# Mutations in a minibinder against beta-phosphoglucomutase

This site on a Bacteroidota beta-phosphoglucomutase mixes nonpolar side chains with acidic and basic ones across helices, loops and a short stretch of strand. The chemical problem was to cover the nonpolar surface without leaving charged groups cut off from both water and a partner.

Target sequence: MSLKACIYDLDGVITDTAKYHYHSWKWVGSQLDYTLTEKQNMKLKGVGRKESLDKILKWSGARISEAEKQNLLVQKNHMYLEFIDKMTPEEAFPGFREFNKLAKAQGIKVAIGSSSRNAIRIIDKLDLVLAFHAIVDGGMTENSKPEPDIFLLAAEKLQCEPSECLVIEDSQAGLTAAKKAGMKSVLYGDDKGIKGAHMQMNSWADADLEKFKSLFS

Starting 89-residue minibinder: MSSKVSKEEAKEFWREMKKSSDDNRKFLKFIKKKKEKFGDVLDKELFEKIEKILDKNVDNLSDEDKFELMRLKEDLFNKAFFKLHELEK

Predicted starting complex, target first:
Amino acid sequence: MSLKACIYDLDGVITDTAKYHYHSWKWVGSQLDYTLTEKQNMKLKGVGRKESLDKILKWSGARISEAEKQNLLVQKNHMYLEFIDKMTPEEAFPGFREFNKLAKAQGIKVAIGSSSRNAIRIIDKLDLVLAFHAIVDGGMTENSKPEPDIFLLAAEKLQCEPSECLVIEDSQAGLTAAKKAGMKSVLYGDDKGIKGAHMQMNSWADADLEKFKSLFS
Amino acid sequence: MSSKVSKEEAKEFWREMKKSSDDNRKFLKFIKKKKEKFGDVLDKELFEKIEKILDKNVDNLSDEDKFELMRLKEDLFNKAFFKLHELEK
Repeated sequence: MSLKACIYDLDGVITDTAKYHYHSWKWVGSQLDYTLTEKQNMKLKGVGRKESLDKILKWSGARISEAEKQNLLVQKNHMYLEFIDKMTPEEAFPGFREFNKLAKAQGIKVAIGSSSRNAIRIIDKLDLVLAFHAIVDGGMTENSKPEPDIFLLAAEKLQCEPSECLVIEDSQAGLTAAKKAGMKSVLYGDDKGIKGAHMQMNSWADADLEKFKSLFS
Repeated sequence: MSSKVSKEEAKEFWREMKKSSDDNRKFLKFIKKKKEKFGDVLDKELFEKIEKILDKNVDNLSDEDKFELMRLKEDLFNKAFFKLHELEK
């Protein structure tokens, strides 16, 4: 088989929105008399908003009604969007645009597979609306990462088999989703506590498309 | 089926949608203005659901309606994006 598709996570791979998530989730925690730590916030990477709130509720021991959960999710999203609205194209990680153009020039299909329901707003702020053949966000699938749904839908939209797809991810939830989807993966970042990737890189300057292709020979 | 939207009209829709989405009165106005032309092109049922929620009490939605409106706005952003992407091909 050959490499025919790259499926990128958005947060922590194309851009850094983890800090904006942390500020808004920390606020949610405070409404539950709970102080969310940065380390706990790292465990929310790649996880959808409902599952993230469930984790915070579990950690805090708080029990709240479904209506209260919905209200917190609306308020968290409002706060998060205020940060997103200030983003500029320069917030895409250096080297990403160049790698993506190279992959496309070689006939490799490219997609986003993000748990965020705001992925499209972020991509618009980054001036990347036309950069991808498909975008799958958190509103398009029943299950979020670590379930494979997002990546399987991305492959379907690209008309590629899972065995022809390379996932680029920075989170345990995302790498687990890629494995469950039957896809190969690259870990973006130097977090050594994350397992299951076929390769690792620390920046797009280190991205080597020929090495990525070698995973499929 | 024969209803078509130009690339320029889709770009304008996208921009106006973003501009109006943070104010319920503005967004209701936007939905009503665009429903005839963009309803069948994007998703007529989605426009009707948004309109119905906002028409109940535009200034004082229930928590449940606020949550559903948030999700419907996200769906509209997604559908508008796919239409714009389709037209850019």

All structures and binding outcomes were computed, and none was measured. Each design was made from, and compared with, the best design so far. Mutations always refer to the binder.

## E88→R

When introduced into the starting binder, E88→R had no appreciable effect on predicted binding and was not kept. Both side chains lay against target L130 from helix 4, suggesting that their nonpolar stems mattered more than their charge.

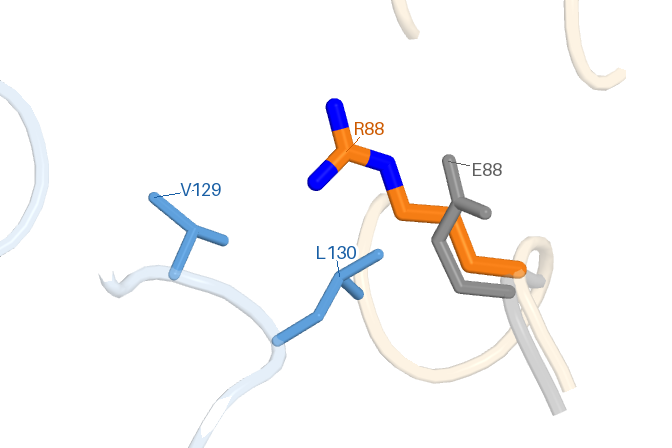
E88→R near target V129 and L130, with the old side chain gray, the new one orange and target residues blue. Dashes in these pictures mark polar contacts in a single prediction; the discussion ignores those that don't recur across predictions.

## E74→K

Modelled target engagement fell sharply with E74→K. In helix 4, E74 had formed salt bridges with target R49 and R117, whereas the mutant could not be placed reliably. A lysine facing these arginines probably turned attraction into repulsion.

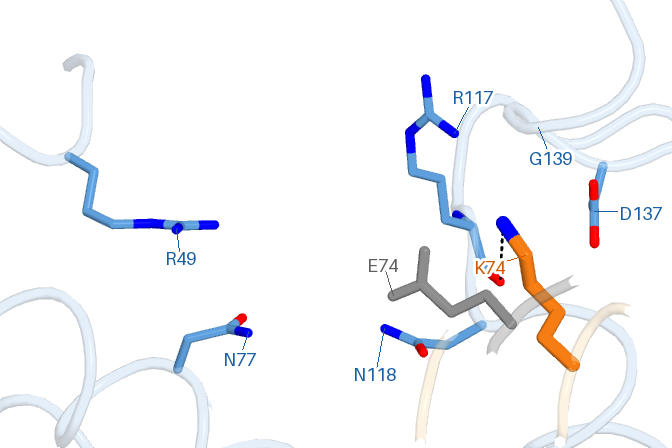
E74→K near target R49, R117 and D137.

## F82→P

F82→P left a much weaker predicted binder. F82 had rested on target M140, and no dependable binding arrangement emerged without it. Proline both removed the ring and may have distorted helix 4, since it cannot donate a backbone hydrogen bond.

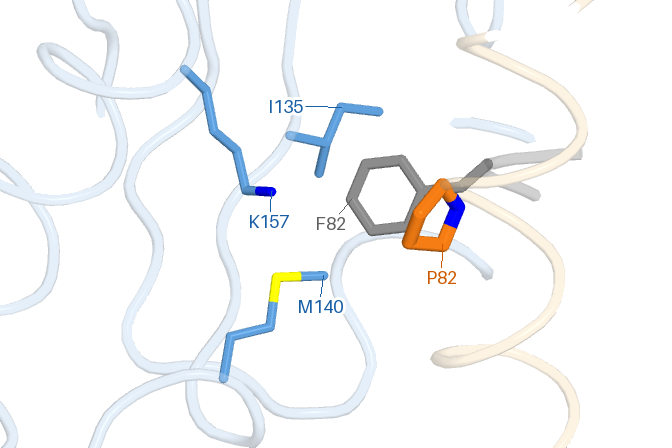
F82→P near target I135, M140 and K157.

## D22→L/D63→V

Introducing D22→L/D63→V greatly raised predicted binding, and this became the best design so far. Loop residue D22 had made no consistent contact, but L22 lay against target H78, L81 and E82. In helix 4, V63 kept the aspartate's contact with target N71 and added Q70.

Elsewhere, binder S21 gained a hydrogen bond to target R121, while binder K66 and F82 reached target V74 and I120, respectively. Binder D75 lost its salt bridge to target R117, and binder H85 its contacts with target F132 and H133. Replacing carboxylates, which are costly to bury, with hydrocarbon plausibly explained the gain, although neither mutation was tested alone.

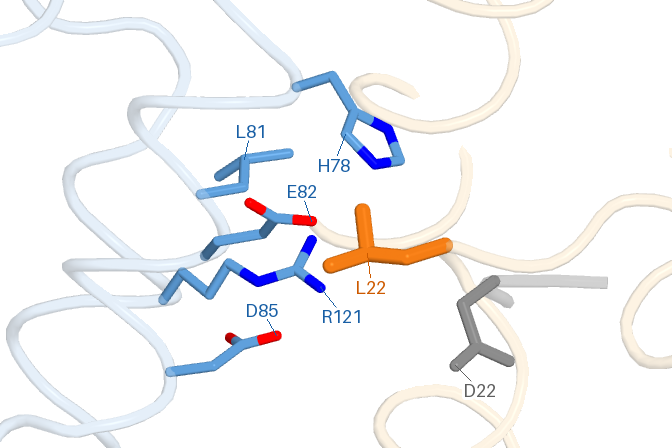
D22→L near target H78, L81 and E82.

## V63→Q/F67→L

In this new background, V63→Q/F67→L severely impaired predicted binding. V63 had contacted target Q70 and N71, and F67, a turn along helix 4, had covered target K50, Q70, L73 and V74. The mutant's position on the target was uncertain. A polar amide beside a smaller hydrophobic residue may have fitted this target helix poorly.

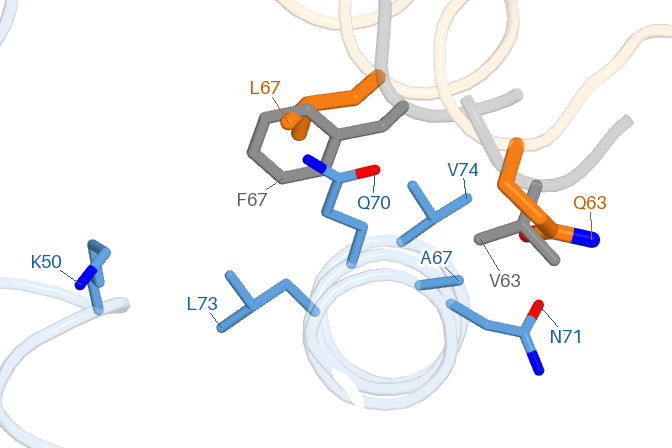
V63→Q/F67→L near target Q70, N71, L73 and V74.

## S21→F/F67→R

Computed engagement was far lower with S21→F/F67→R, and no convincing complex was obtained. The mutations removed the helix 1 hydroxyl that bonded to target R121 and replaced the ring over target L73 and V74 with a positive charge near target K50. Either could have been responsible.

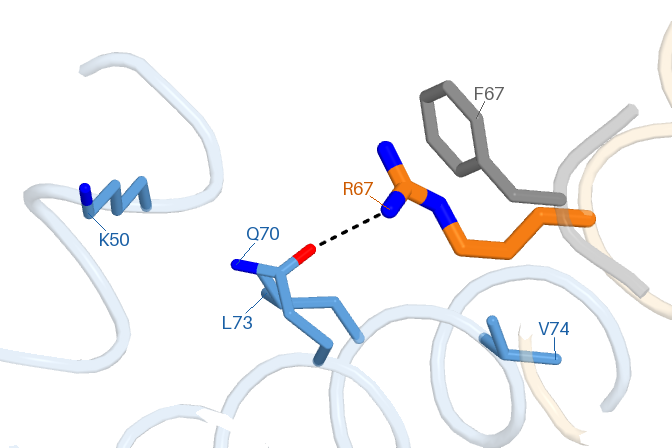
F67→R near target K50, Q70, L73 and V74.

## E64→K/F82→M

E64→K/F82→M made the binder much weaker in the predictions. Position 64 in helix 4 only grazed target Q70 with either charge. F82 had packed against target I120, I135 and M140, whereas M82 merely brushed target M140 and K157. Lost aromatic packing was the likelier cause, though it was not isolated.

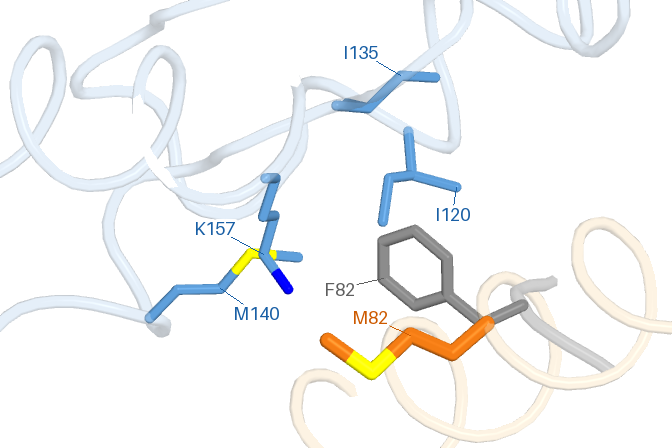
F82→M near target I120, I135, M140 and K157.

## W14→N/S21→E

Introducing W14→N/S21→E greatly lowered expected binding. In helix 1, W14 had covered target I120 and D124 and hydrogen-bonded to the latter, while the small N14 held no lasting contact. E21 turned the hydrogen bond with target R121 into a salt bridge, but binder L22 lost target L81 and E82, and binder K66 lost target V74. The new charge pair apparently could not offset the missing packing.

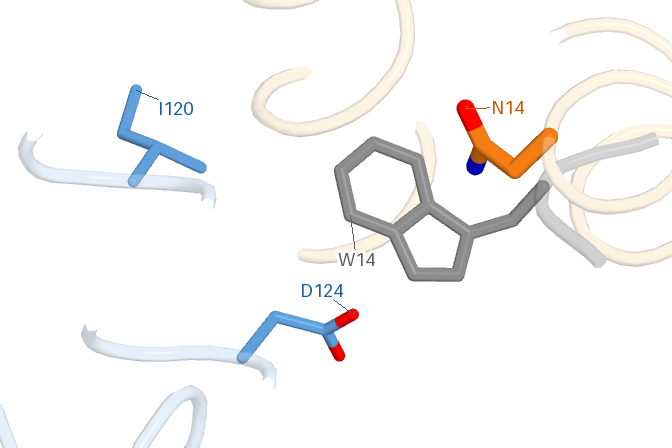
W14→N near target I120 and D124.

## M70→V/F81→A

When placed in helix 4, M70→V/F81→A strongly impaired modelled binding. M70 had contacted target V74 and N77, and F81 had occupied a hydrophobic patch formed by target I120, V129 and I135. The mutant had no trustworthy placement. Shortening both side chains presumably left gaps, but their contributions could not be separated.

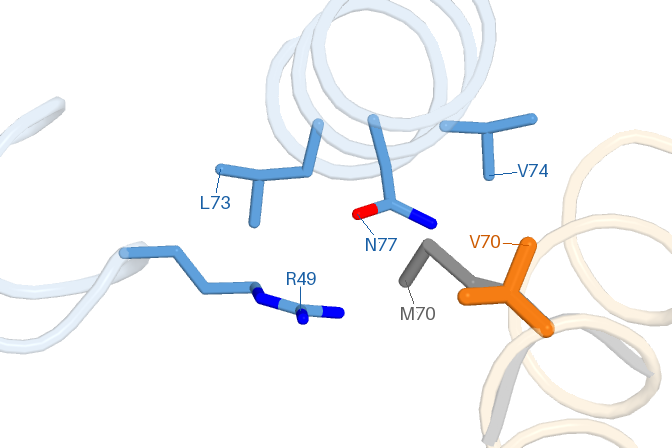
M70→V, laid onto the earlier design's pose, near target R49, L73, V74 and N77.

## A10→M/F81→L

Predicted engagement dropped steeply with A10→M/F81→L. A10 in helix 1 had no regular partner on the target, and the mutant's contacts could not be assigned with confidence. Leucine may have failed to cover target I120, V129 and I135 as the F81 ring had, although added bulk at position 10 could also have interfered.

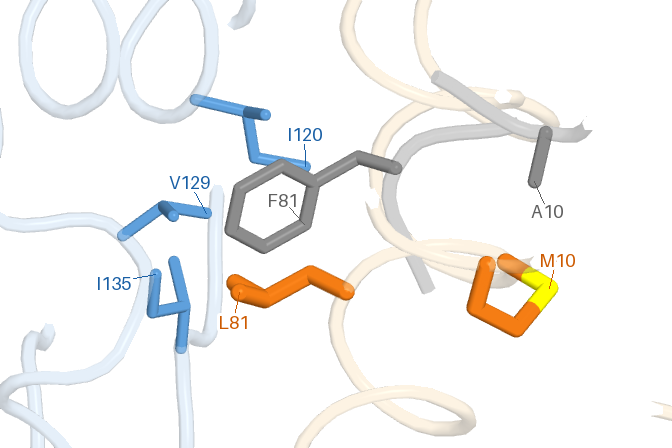
A10→M/F81→L with target I120, V129 and I135.

## S21→Q/F67→H

S21→Q/F67→H left a far weaker computed binder, with no well-defined orientation on the target. Glutamine may have been too long to reproduce the serine's hydrogen bond to target R121. Histidine kept a ring at position 67, but a smaller, more polar one that probably suited target L73 and V74 less well.

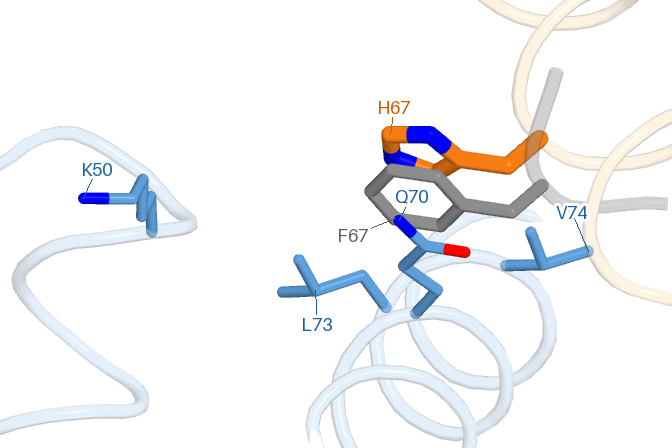
F67→H near target K50, Q70, L73 and V74.

## W14→R

Introducing W14→R lowered predicted binding by a large margin. R14 formed a salt bridge with target D124 but lost the indole's packing against that residue and target I120. Binder K18 also came near the like-charged target K125, and binder L22 lost target E82. As with asparagine, a polar side chain seemed unable to replace the broad aromatic surface.

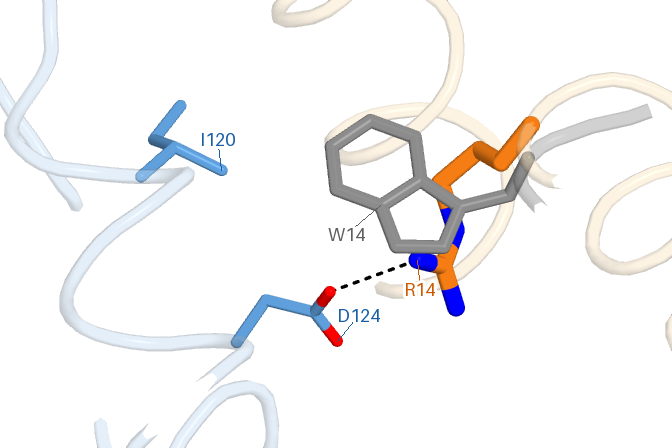
W14→R near target I120 and D124.

## L22→K/I50→L

Once introduced, L22→K/I50→L badly impaired computed binding. K22 paired with target D85 but gave up the leucine's contacts with target H78, L81 and E82, and binder S21 lost its bond to target R121. Position 50 in helix 3 had no stable target contact in either form. This pointed to position 22, without excluding an effect of L50 on the binder's fold.

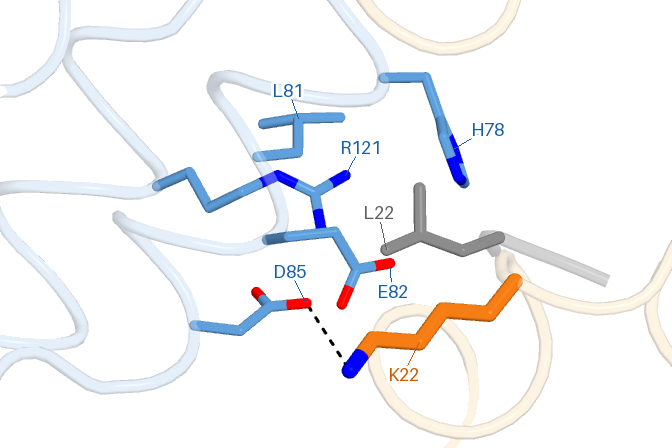
L22→K near target H78, L81, E82 and D85.

## F67→I

Expected engagement was greatly reduced by F67→I. Of target K50, Q70, L73 and V74, isoleucine reached only Q70. Binder V63, K66 and E88 also lost contact with target Q70, V74 and L130, respectively. Hydrophobicity alone appeared insufficient, perhaps because the shorter, beta-branched side chain changed how helix 4 was seated.

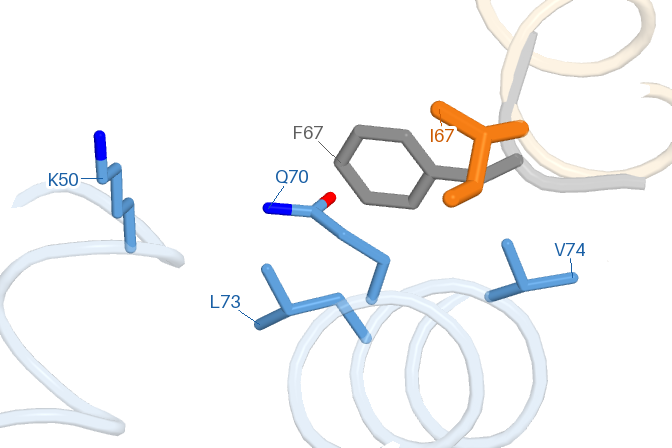
F67→I near target K50, Q70, L73 and V74.

## F67→L

F67→L alone left a weaker predicted binder. Leucine retained target Q70 and V74 but lost K50 and L73, consistent with a milder penalty than isoleucine's. The larger drop with V63→Q/F67→L suggested that Q63 had carried a cost of its own.

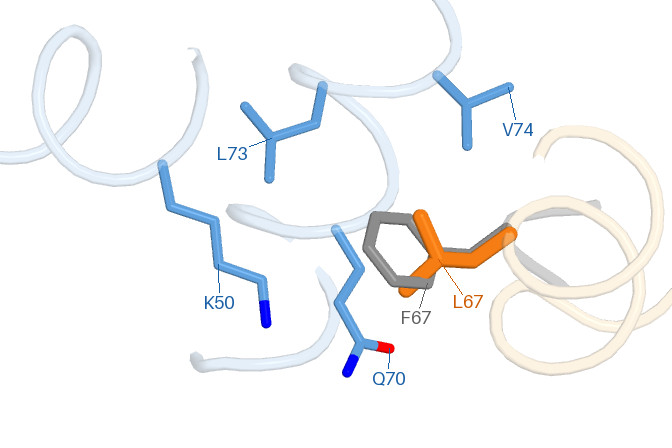
F67→L near target K50, Q70, L73 and V74.

## H85→R

Introducing H85→R raised predicted binding, and it was carried forward with D22→L/D63→V. In the parent design, H85 in helix 4 touched target V129 and hydrogen-bonded to its backbone. R85 kept these interactions, bonded to the backbone of target F132 and lay against target I135. Its length and multiple hydrogen-bond donors probably suited the backbone carbonyls of this loop.

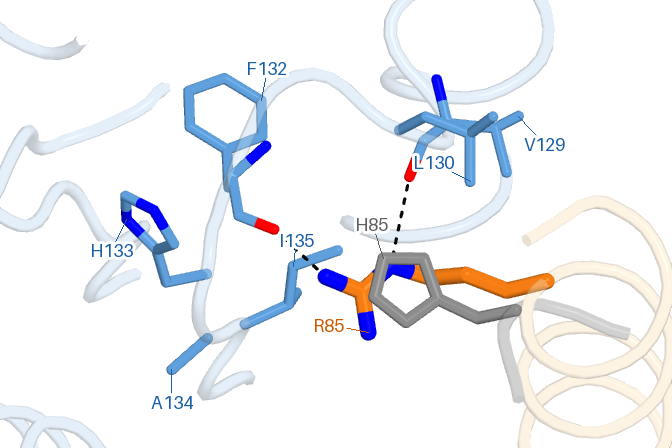
H85→R near target V129, F132 and I135.

## N78→R/E88→M

When added to that design, N78→R/E88→M improved modelled binding, and both helix 4 mutations were kept. N78 had hydrogen-bonded to target D137. R78 formed a salt bridge there and packed against target G139 and M140, despite approaching the positive target R117. M88 kept target L130 and added V129, while binder F82 lost target I120. The charge pair, the added packing or both could have produced the gain.

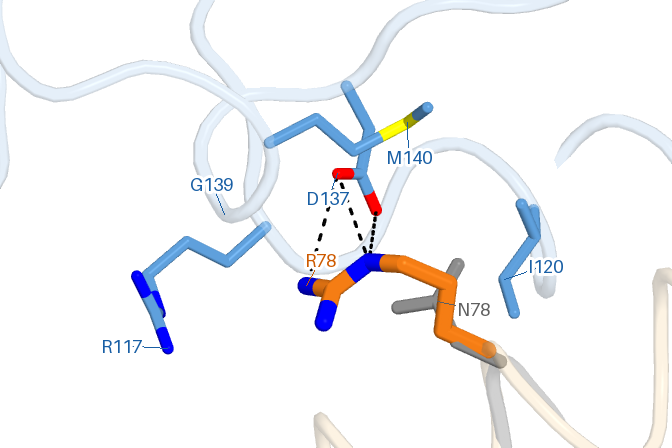
N78→R near target R117, D137, G139 and M140.

## Resulting sequence and interface

The best design overall carried D22→L/D63→V/N78→R/H85→R/E88→M. Its interface was confidently modelled, and its predicted binding was far better than that of the starting design.

Final sequence: MSSKVSKEEAKEFWREMKKSSLDNRKFLKFIKKKKEKFGDVLDKELFEKIEKILDKNVDNLSVEDKFELMRLKEDLFRKAFFKLRELMK

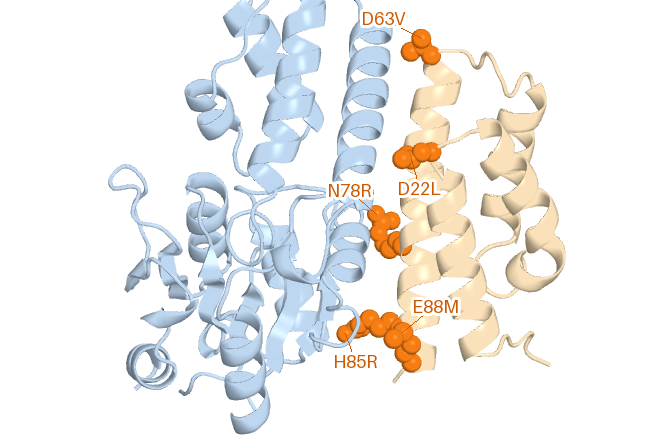
The whole final complex, with the target pale blue, the binder pale orange and side chains that differ from the start as orange spheres.

The predictions favored large aromatic side chains on the target's nonpolar patches: binder W14 over target I120 and D124, binder F67 over target Q70, L73 and V74, and binder F81 and F82 around target I135. The evidence was most direct for W14 and F67, since F81 was changed only in paired mutations. Aliphatic residues at binder positions 22, 63, 70 and 88 extended this packing.

Charged residues were favored where they had suitable partners: binder E74 with target R49 and R117, binder R85 with the backbone of target V129 and F132, and possibly binder R78 with target D137. Binder S21 and K18 retained polar links to target R121 and D124, respectively, though neither was tested alone. The predictions disfavored a positive charge at position 74, proline at 82, smaller or more polar replacements for the aromatic residues, and salt bridges gained at the expense of hydrophobic packing.